Biochemist: The target is a tetratricopeptide repeat protein from Streptomyces decoyicus: MAASSLDNGSTLSSRHQLGRFLAVAGHAEEALRELRDVISEQEQLHGPDHPRTFDTCYDHACVTGVVCHPRQSRPLLLALERDCRRVLGDEHAQTVRVRERLAAGERPWNASGDE

The starting nanobody, numbered sequentially, is: QVQLVESGGGLVQAGDSLRLSCAASGRTSSIWTMAWFRQAPGKEREFVAAISWLSGITYYADSVRGRFTISKDNAKNTVNLRMNSLKSEDTAIYYCAASAAYISSSAGLRDYYDYWGQGTQVTVSS

Here is the predicted structure of the unmutated complex.
């Protein structure tokens, strides 16, 4: 079968989800490392301005805030909101999600659906 | 905090090559993007090049594309700028910059960067 195209897309999606599960399971450093590796490969595969790259960056930024401190996630989220707004638009769901996370301040984030 | 220290500046002739280095220290694990900017006398600080600390992808200003190469060494926490075919208009103070933000096509904006070095002078005589 057409393994090469499936390997790239589905493998990165699965590894992104693994990073989220590692964070929930309390494997903090592993979670951050896995998400970083996925971002690195997404930047190479389809670029830093791609919605899938933004999605993984959002999760990595949020996990950083949980593992380290919310102050550490804020610079990441501010830059990400700006990039999402520029590339995807002010009203795009990914832009709004980041903006709402920033407005939540130091309120706890969770992986299943932050409000 | 992150501290950035540039080295390698100096006086060279047009057509020469020069290599700048920037050493990062402190809380460098939170740095995702590194860049070089420059400021010529009487001008605003302008973007030169940026590199992703993760993937190594790069962006260049049009004025230096093909002549300058940004590279990184994660083991030494350094970023380098190799400058070939130098011209008198390359004369400037060169600044290293670092950002906690993931690299993006916005990496050319000064406000993208949280940390700055003190600069190193590059002078190209014609």
């Amino acid at each position: 079968m057409a393994a090469s195209s499936l390997d790239n897309g589905s493998t990165l999606s699965s590894r992104h989800q693994l990073g989220r599960f590692l964070a929930v399971a309390g494997h903090a450093e592993e979670a951050l490392r896995e998400l970083r590796d996925v971002i690195s490969e997404q930047e190479q595969l389809h670029g830093p301005d791609h919605p899938r790259t933004f999605d993984t960056c959002y999760d990595h930024a949020c996990v950083t805030g949980v593992v380290c401190h919310p102050r550490q996630s804020r610079p990441l989220l501010l830059a990400l909101e700006r990039d999402c707004r520029r590339v995807l638009g002010d009203e795009h769901a990914q832009t709004v999600r980041v903006r709402e996370r920033l407005a939540a301040g130091e309120r706890p984030w969770n992986a299943s659906g932050d409000e | 905090q992150v501290q950035l220290v540039e080295s390698g500046g100096g006086l060279v002739q047009a057509g020469d090559s020069l290599r700048l280095s920037c050493a990062a220290s402190g809380r460098t694990s939170s740095i995702w993007t590194m860049a070089w900017f420059r400021q010529a006398p009487g001008k605003e600080r302008e973007f030169v090049a940026a590199i992703s600390w993760l993937s190594g992808i790069t962006y260049y200003a049009d004025s230096v594309r093909g002549r300058f190469t940004i590279s990184k060494d994660n083991a030494k926490n350094t970023v380098n700028l190799r400058m070939n075919s130098l011209k008198s208009e390359d004369t400037a103070i060169y600044y290293c910059a670092a950002s906690a933000a993931y690299i993006s096509s916005s990496a050319g904006l000064r406000d993208y960067y949280d940390y700055w070095g003190q600069g190193t002078q590059v002078t190209v005589s014609s």

Structural biologist: All structures and outcomes here are computed rather than measured, with each effect judged by comparing predicted interfaces.

Biochemist: Does the nanobody's Ile57Gly, Tyr102Thr variant retain less affinity than the starting design?

Structural biologist: Yes, it is predicted to retain far less, and has no reliable placement. Ile57 in CDR2 rests on target Pro48. Tyr102 in CDR3 lies against target Ile39, Cys57, His60 and Leu76, hydrogen-bonding to His60 and the backbone of Cys57 and Ala61. Smaller residues probably cannot span these contacts, though either substitution could be responsible.

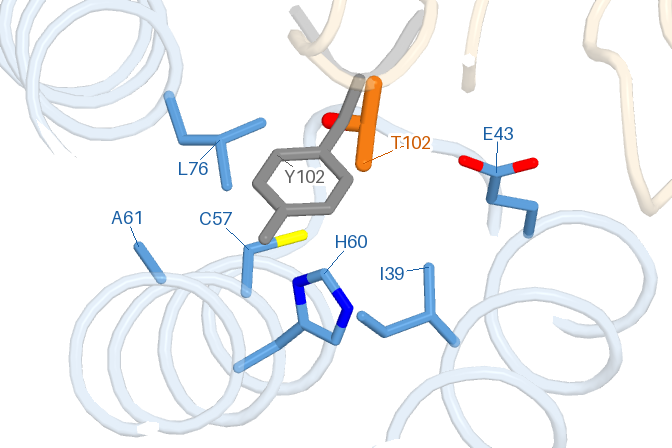
Tyr102Thr near target Ile39, Cys57, His60 and Leu76, with the old side chain gray, the new orange and target residues blue. Here and below, any dashes link polar atoms that lie close in one sampled model; the text counts only contacts that most of the models share.

Biochemist: Is the Ser52Tyr variant a weaker or stronger partner?

Structural biologist: Much weaker, it appears from the prediction. Ser52 in CDR2 hydrogen-bonds to target Glu43. Tyrosine carries its hydroxyl much farther out on a bulky ring, which may explain why no convincing complex emerges.

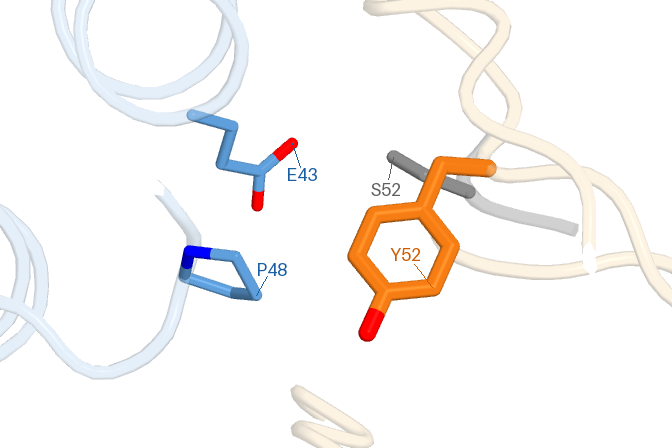
Ser52Tyr beside target Glu43 and Pro48.

Biochemist: Does binding get worse or better with Tyr102Val and Ser104Leu?

Structural biologist: Far worse, most likely, and the modelled docking is uncertain. Valine lacks Tyr102's ring and hydroxyl, while leucine cannot make Ser104's hydrogen bond to target Asp83. Either loss could matter.

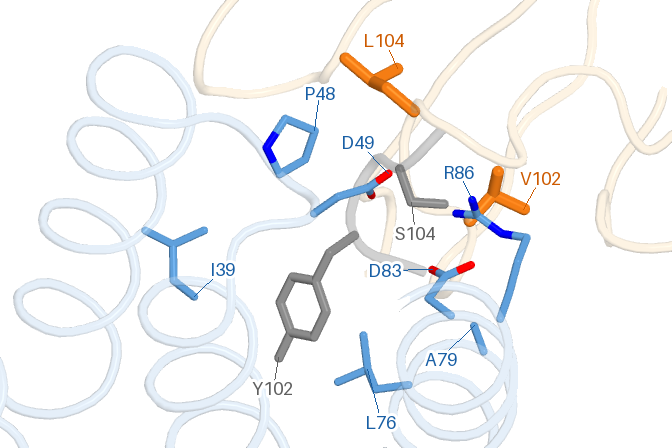
Tyr102Val and Ser104Leu overlaid on the earlier pose, near target Leu76 and Asp83.

Biochemist: How would you tag Ser55Gln: better, worse or tie?

Structural biologist: Worse, by a large predicted margin, with no dependable pose. Ser55 in CDR2 nestles against target Ser40, Glu43 and Gln44, hydrogen-bonding to Glu43 and making a backbone hydrogen bond with Gln44. Glutamine is also polar, but perhaps too long here.

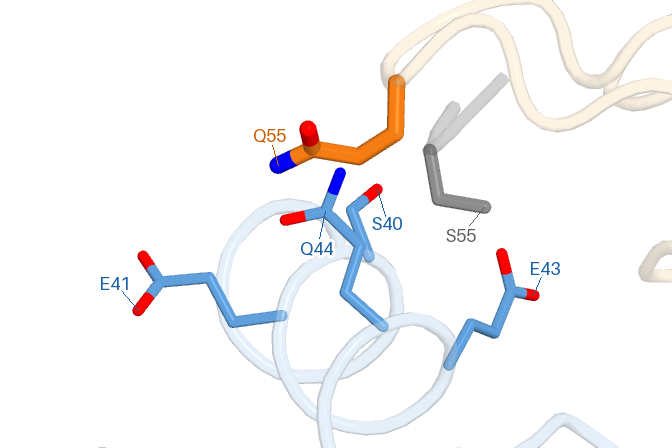
Ser55Gln among target Ser40, Glu43 and Gln44.

Biochemist: Does the nanobody bind better with Tyr102Lys and Tyr112Trp?

Structural biologist: No, far worse in the prediction, which cannot place it confidently. Flexible, charged lysine seems a poor replacement for Tyr102's closely packed ring. Tyr112 in CDR3 only grazes target Arg82 and Asp83, but the larger tryptophan could also contribute.

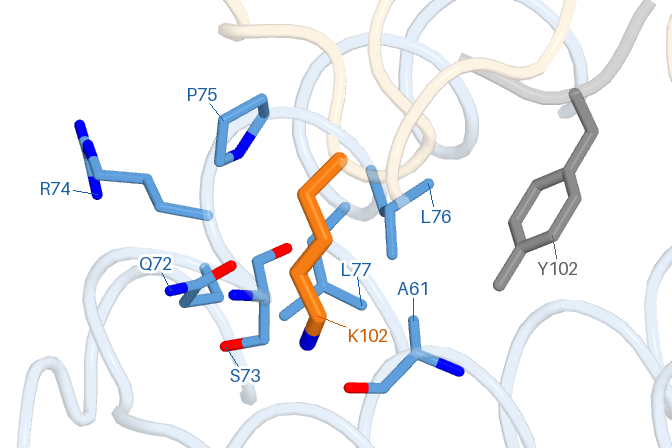
Tyr102Lys overlaid on the earlier pose, near target Ala61, Gln72 and Leu76.

Biochemist: Would one anticipate weaker binding with Ile103Leu and Asp111Thr?

Structural biologist: Yes, much weaker binding is expected. In CDR3, Ile103 leans on target Pro48, and Asp111 brushes target Arg82. Altered branching or the lost negative charge might matter, but these modest contacts don't readily explain why the whole placement becomes uncertain.

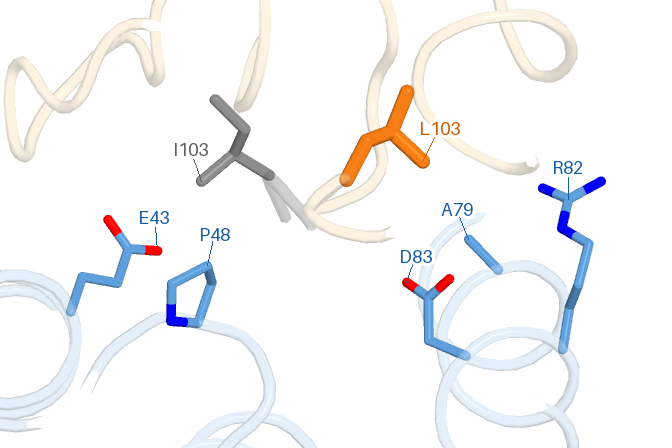
Ile103Leu overlaid on the earlier pose, near target Glu43 and Pro48.

Biochemist: Does the Ser55Tyr variant retain less affinity than the current lead?

Structural biologist: Yes, far less is predicted, so the starting design remains the current lead. Ser55's snug fit at target Glu43 and Gln44 gives way to an unresolved interface. As with glutamine, size is the likely problem.

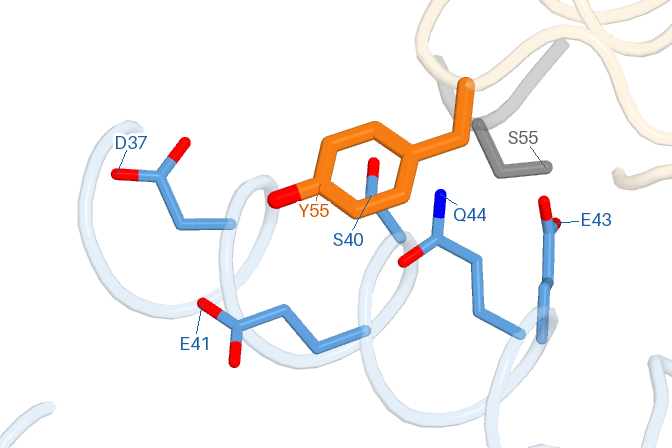
Ser55Tyr near target Ser40, Glu43 and Gln44.

Biochemist: Is the Ser29Phe, Trp32Leu variant a weaker or stronger partner?

Structural biologist: Stronger, the prediction suggests, and it becomes the current lead. In CDR1, Trp32 lies against target Arg36 and His60, whereas leucine meets target Leu76, a natural hydrophobic pairing. Ser29 has no steady contact, while phenylalanine just reaches target Arg36. Neither substitution can take the credit alone.

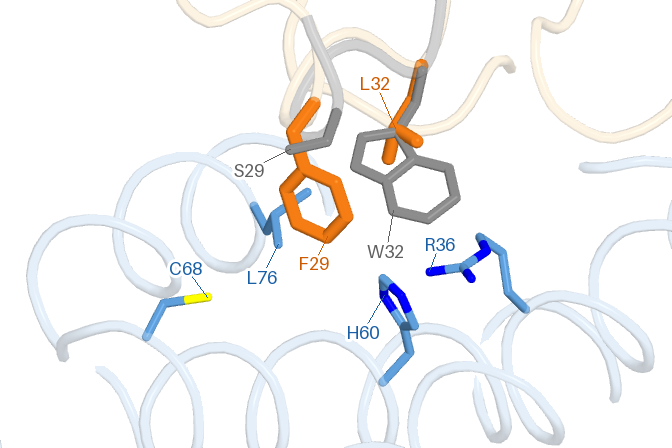
Trp32Leu and Ser29Phe with target Arg36, His60 and Leu76.

Biochemist: Does binding get worse or better on adding Ala101Ile?

Structural biologist: Most likely neither, as modelled, so it isn't kept. Ala101 in CDR3 skims target Ala79. Isoleucine settles against it more fully, without evident benefit.

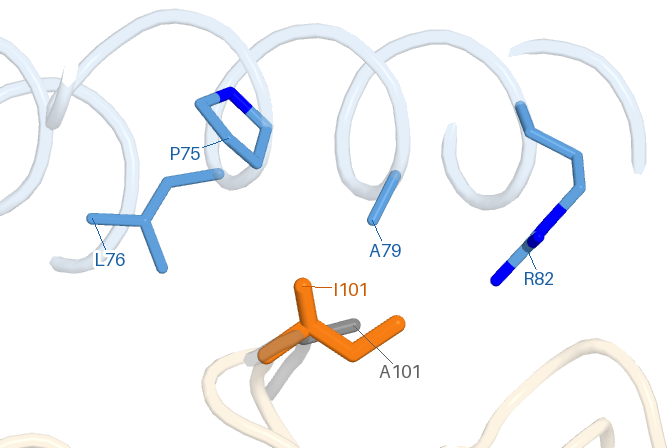
Ala101Ile near target Pro75, Leu76 and Ala79.

Biochemist: Better, worse or tie for Ile57Ser with Ile103Asp?

Structural biologist: Far worse, by prediction, with no trustworthy arrangement. In the current lead both isoleucines cover target Pro48, and Ile57 also contacts target Glu43 and Gln44. Polar or charged replacements probably suit that nonpolar proline ring poorly.

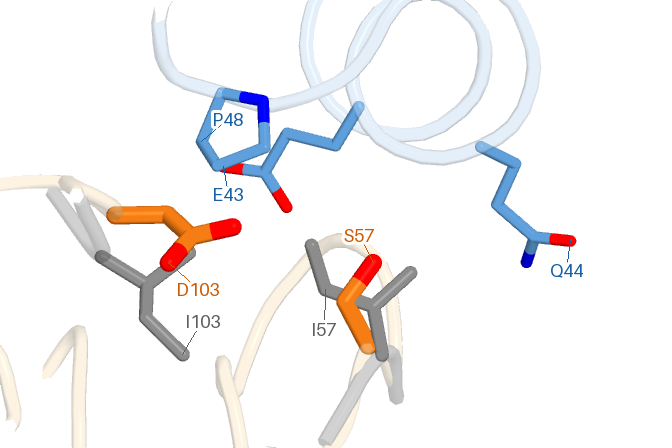
Ile57Ser and Ile103Asp overlaid on the earlier pose, near target Glu43, Gln44 and Pro48.

Biochemist: Does the nanobody bind better with Phe29Tyr and Leu54Ser?

Structural biologist: No, predicted binding is much worse, and its position is unclear. Leu54 in CDR2 fits against target Arg36, Ile39 and Ser40, with a backbone hydrogen bond to Ser40. Serine offers that helix much less nonpolar surface, though the hydroxyl added at nanobody position 29, near target Arg36, may also count.

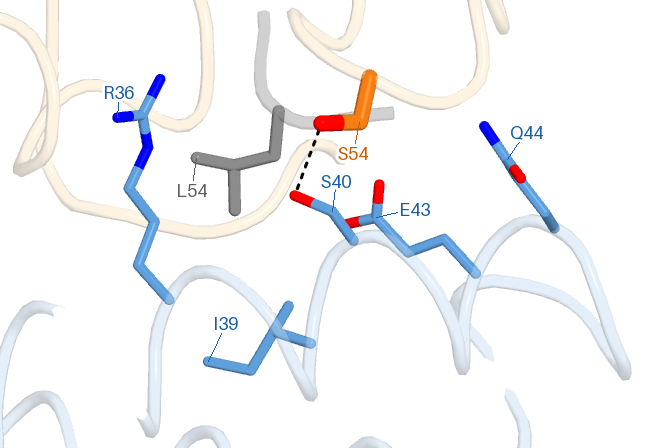
Leu54Ser beside target Arg36, Ile39 and Ser40.

Biochemist: Would one anticipate the Ile57Val variant binding less well than the current lead?

Structural biologist: No, better binding is expected, and valine is carried forward. It keeps the contacts with target Glu43 and Gln44 but here loses Pro48. A smaller side chain that stays branched and hydrophobic may fit more comfortably, though the contacts alone don't explain the gain.

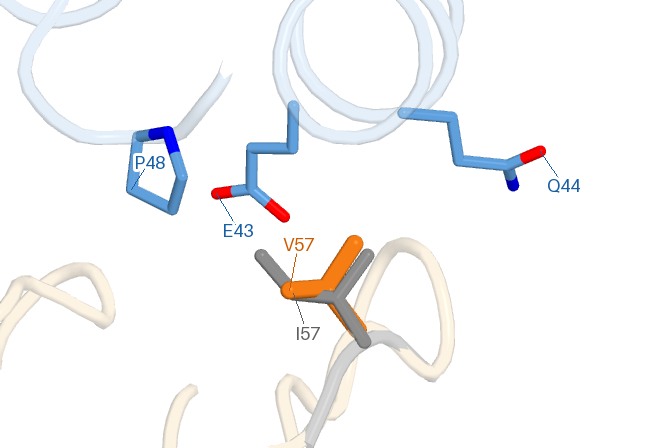
Ile57Val with target Glu43, Gln44 and Pro48.

Biochemist: Does the Ser104Arg, Ser105Tyr variant retain less affinity?

Structural biologist: Yes, far less as computed, with no well-defined complex. In CDR3, Ser104 hydrogen-bonds to target Asp83, and Ser105 to target Asp49 and Arg86. Arginine might seem suited to an aspartate, but two bulky replacements probably crowd this compact network.

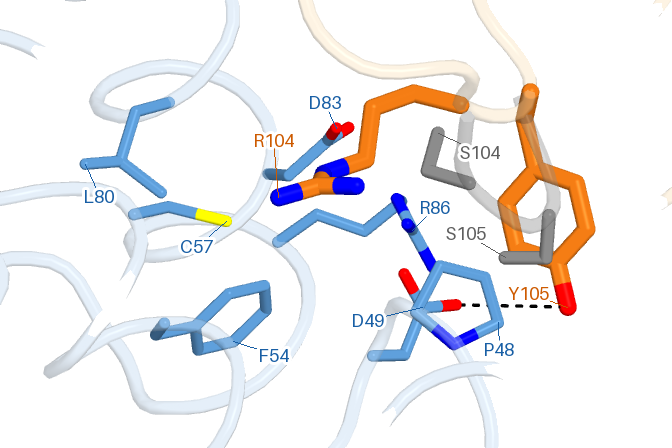
Ser104Arg and Ser105Tyr near target Asp49, Asp83 and Arg86.

Biochemist: Does Ser105Arg make a weaker or stronger partner?

Structural biologist: Weaker, it appears from the model. Arginine lies against target Asp49 and preserves the backbone hydrogen bond there, but serine's side-chain bonds to target Asp49 and Arg86 disappear. A new hydrogen bond from nanobody Tyr112 to target Asp83 apparently doesn't compensate.

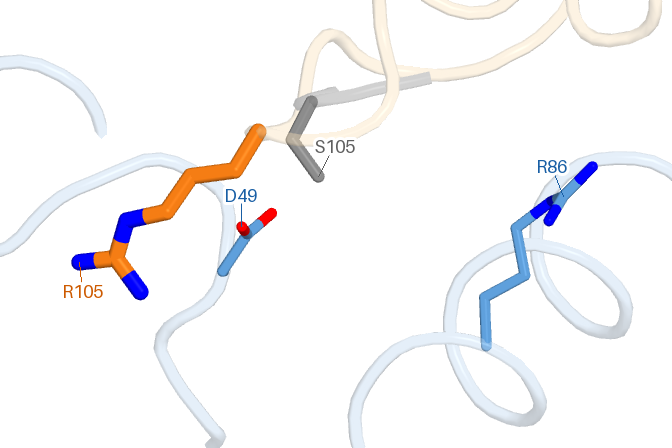
Ser105Arg beside target Asp49 and Arg86.

Biochemist: Does binding get worse or better with Ala101Ile and Leu109Ser?

Structural biologist: Better, according to the prediction, and both join the current lead. Isoleucine again makes fuller contact with target Ala79, while CDR3 position 109 has no steady contact before or after. Ala101Ile alone ties in an earlier background, so Ser109 may help indirectly, or the benefit may depend on the combination.

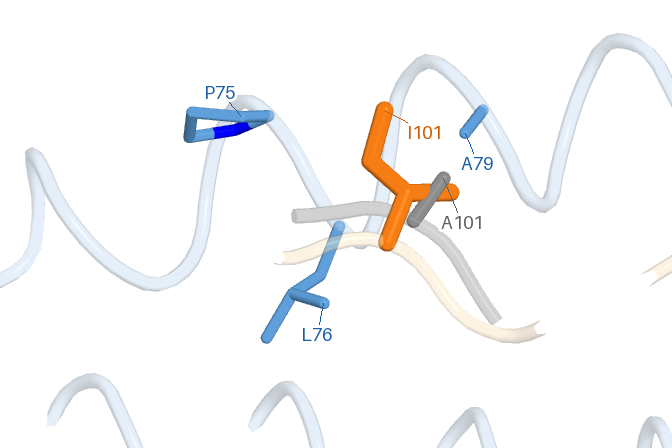
Ala101Ile alongside target Pro75, Leu76 and Ala79.

Biochemist: How would you tag Ser106Asp with Asp114Ser: better, worse or tie?

Structural biologist: A predicted tie, so neither is kept. Ser106 in CDR3 hydrogen-bonds to target Arg86. Aspartate instead rests against that arginine, bringing its negative charge near target Asp83. Nanobody Tyr112 gains a hydrogen bond to Asp83, possibly offsetting the repulsion. Nanobody position 114 makes no lasting contact either way.

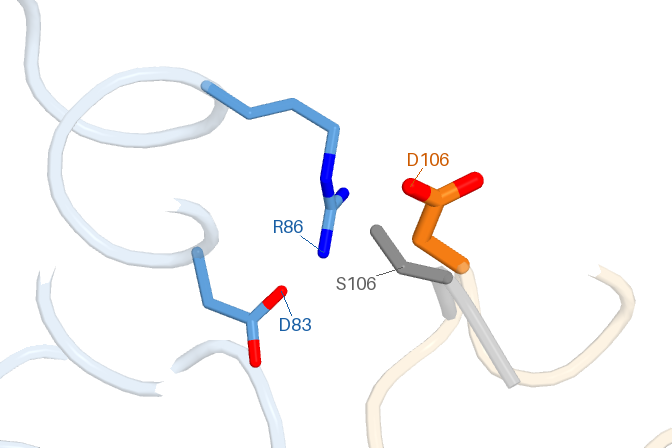
Ser106Asp near target Asp83 and Arg86.

Biochemist: Which design is best overall?

Structural biologist: The one carrying Ser29Phe, Trp32Leu, Ile57Val, Ala101Ile and Leu109Ser. It has a confidently modelled interface and is predicted to bind far better than the start: QVQLVESGGGLVQAGDSLRLSCAASGRTFSILTMAWFRQAPGKEREFVAAISWLSGVTYYADSVRGRFTISKDNAKNTVNLRMNSLKSEDTAIYYCAASAIYISSSAGSRDYYDYWGQGTQVTVSS

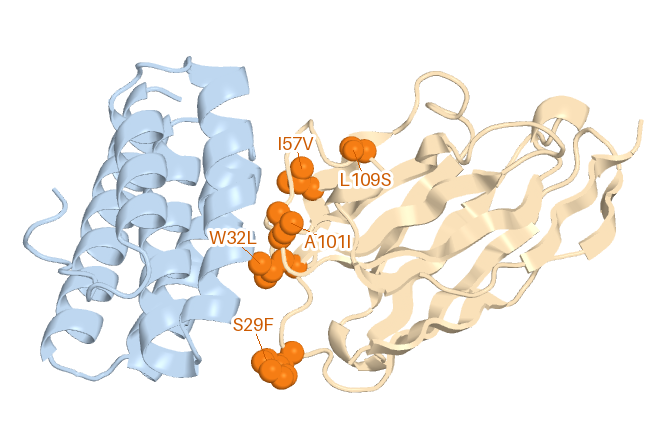
The final complex, with the target pale blue, the nanobody pale orange and side chains differing from the start as orange spheres.

Biochemist: What does this target want from a binder?

Structural biologist: The predictions favor an interface carried by CDR2 and CDR3, mixing small hydrogen-bonding residues with hydrophobic packing. Nanobody Ser52 and Ser55 engage target Glu43, while Ser104, Ser105 and Ser106 serve the target's charged patch of Asp49, Asp83 and Arg86.

For packing, they favor nanobody Leu54 against target Arg36, Ile39 and Ser40, and Tyr102 with its ring and hydrogen bonds around target His60. In the final complex, nanobody Val57, Tyr59 and Ile103 all meet target Pro48, and Ile101 covers target Ala79. In CDR1, Phe29 and Leu32 are favored as a pair, although neither holds a firm contact in that complex.

They argue against larger side chains at nanobody positions 52, 55 and 105. Replacing Tyr102, enlarging Ser104, or making positions 54, 57 and 103 polar also looks unfavorable, though that evidence comes only from paired substitutions.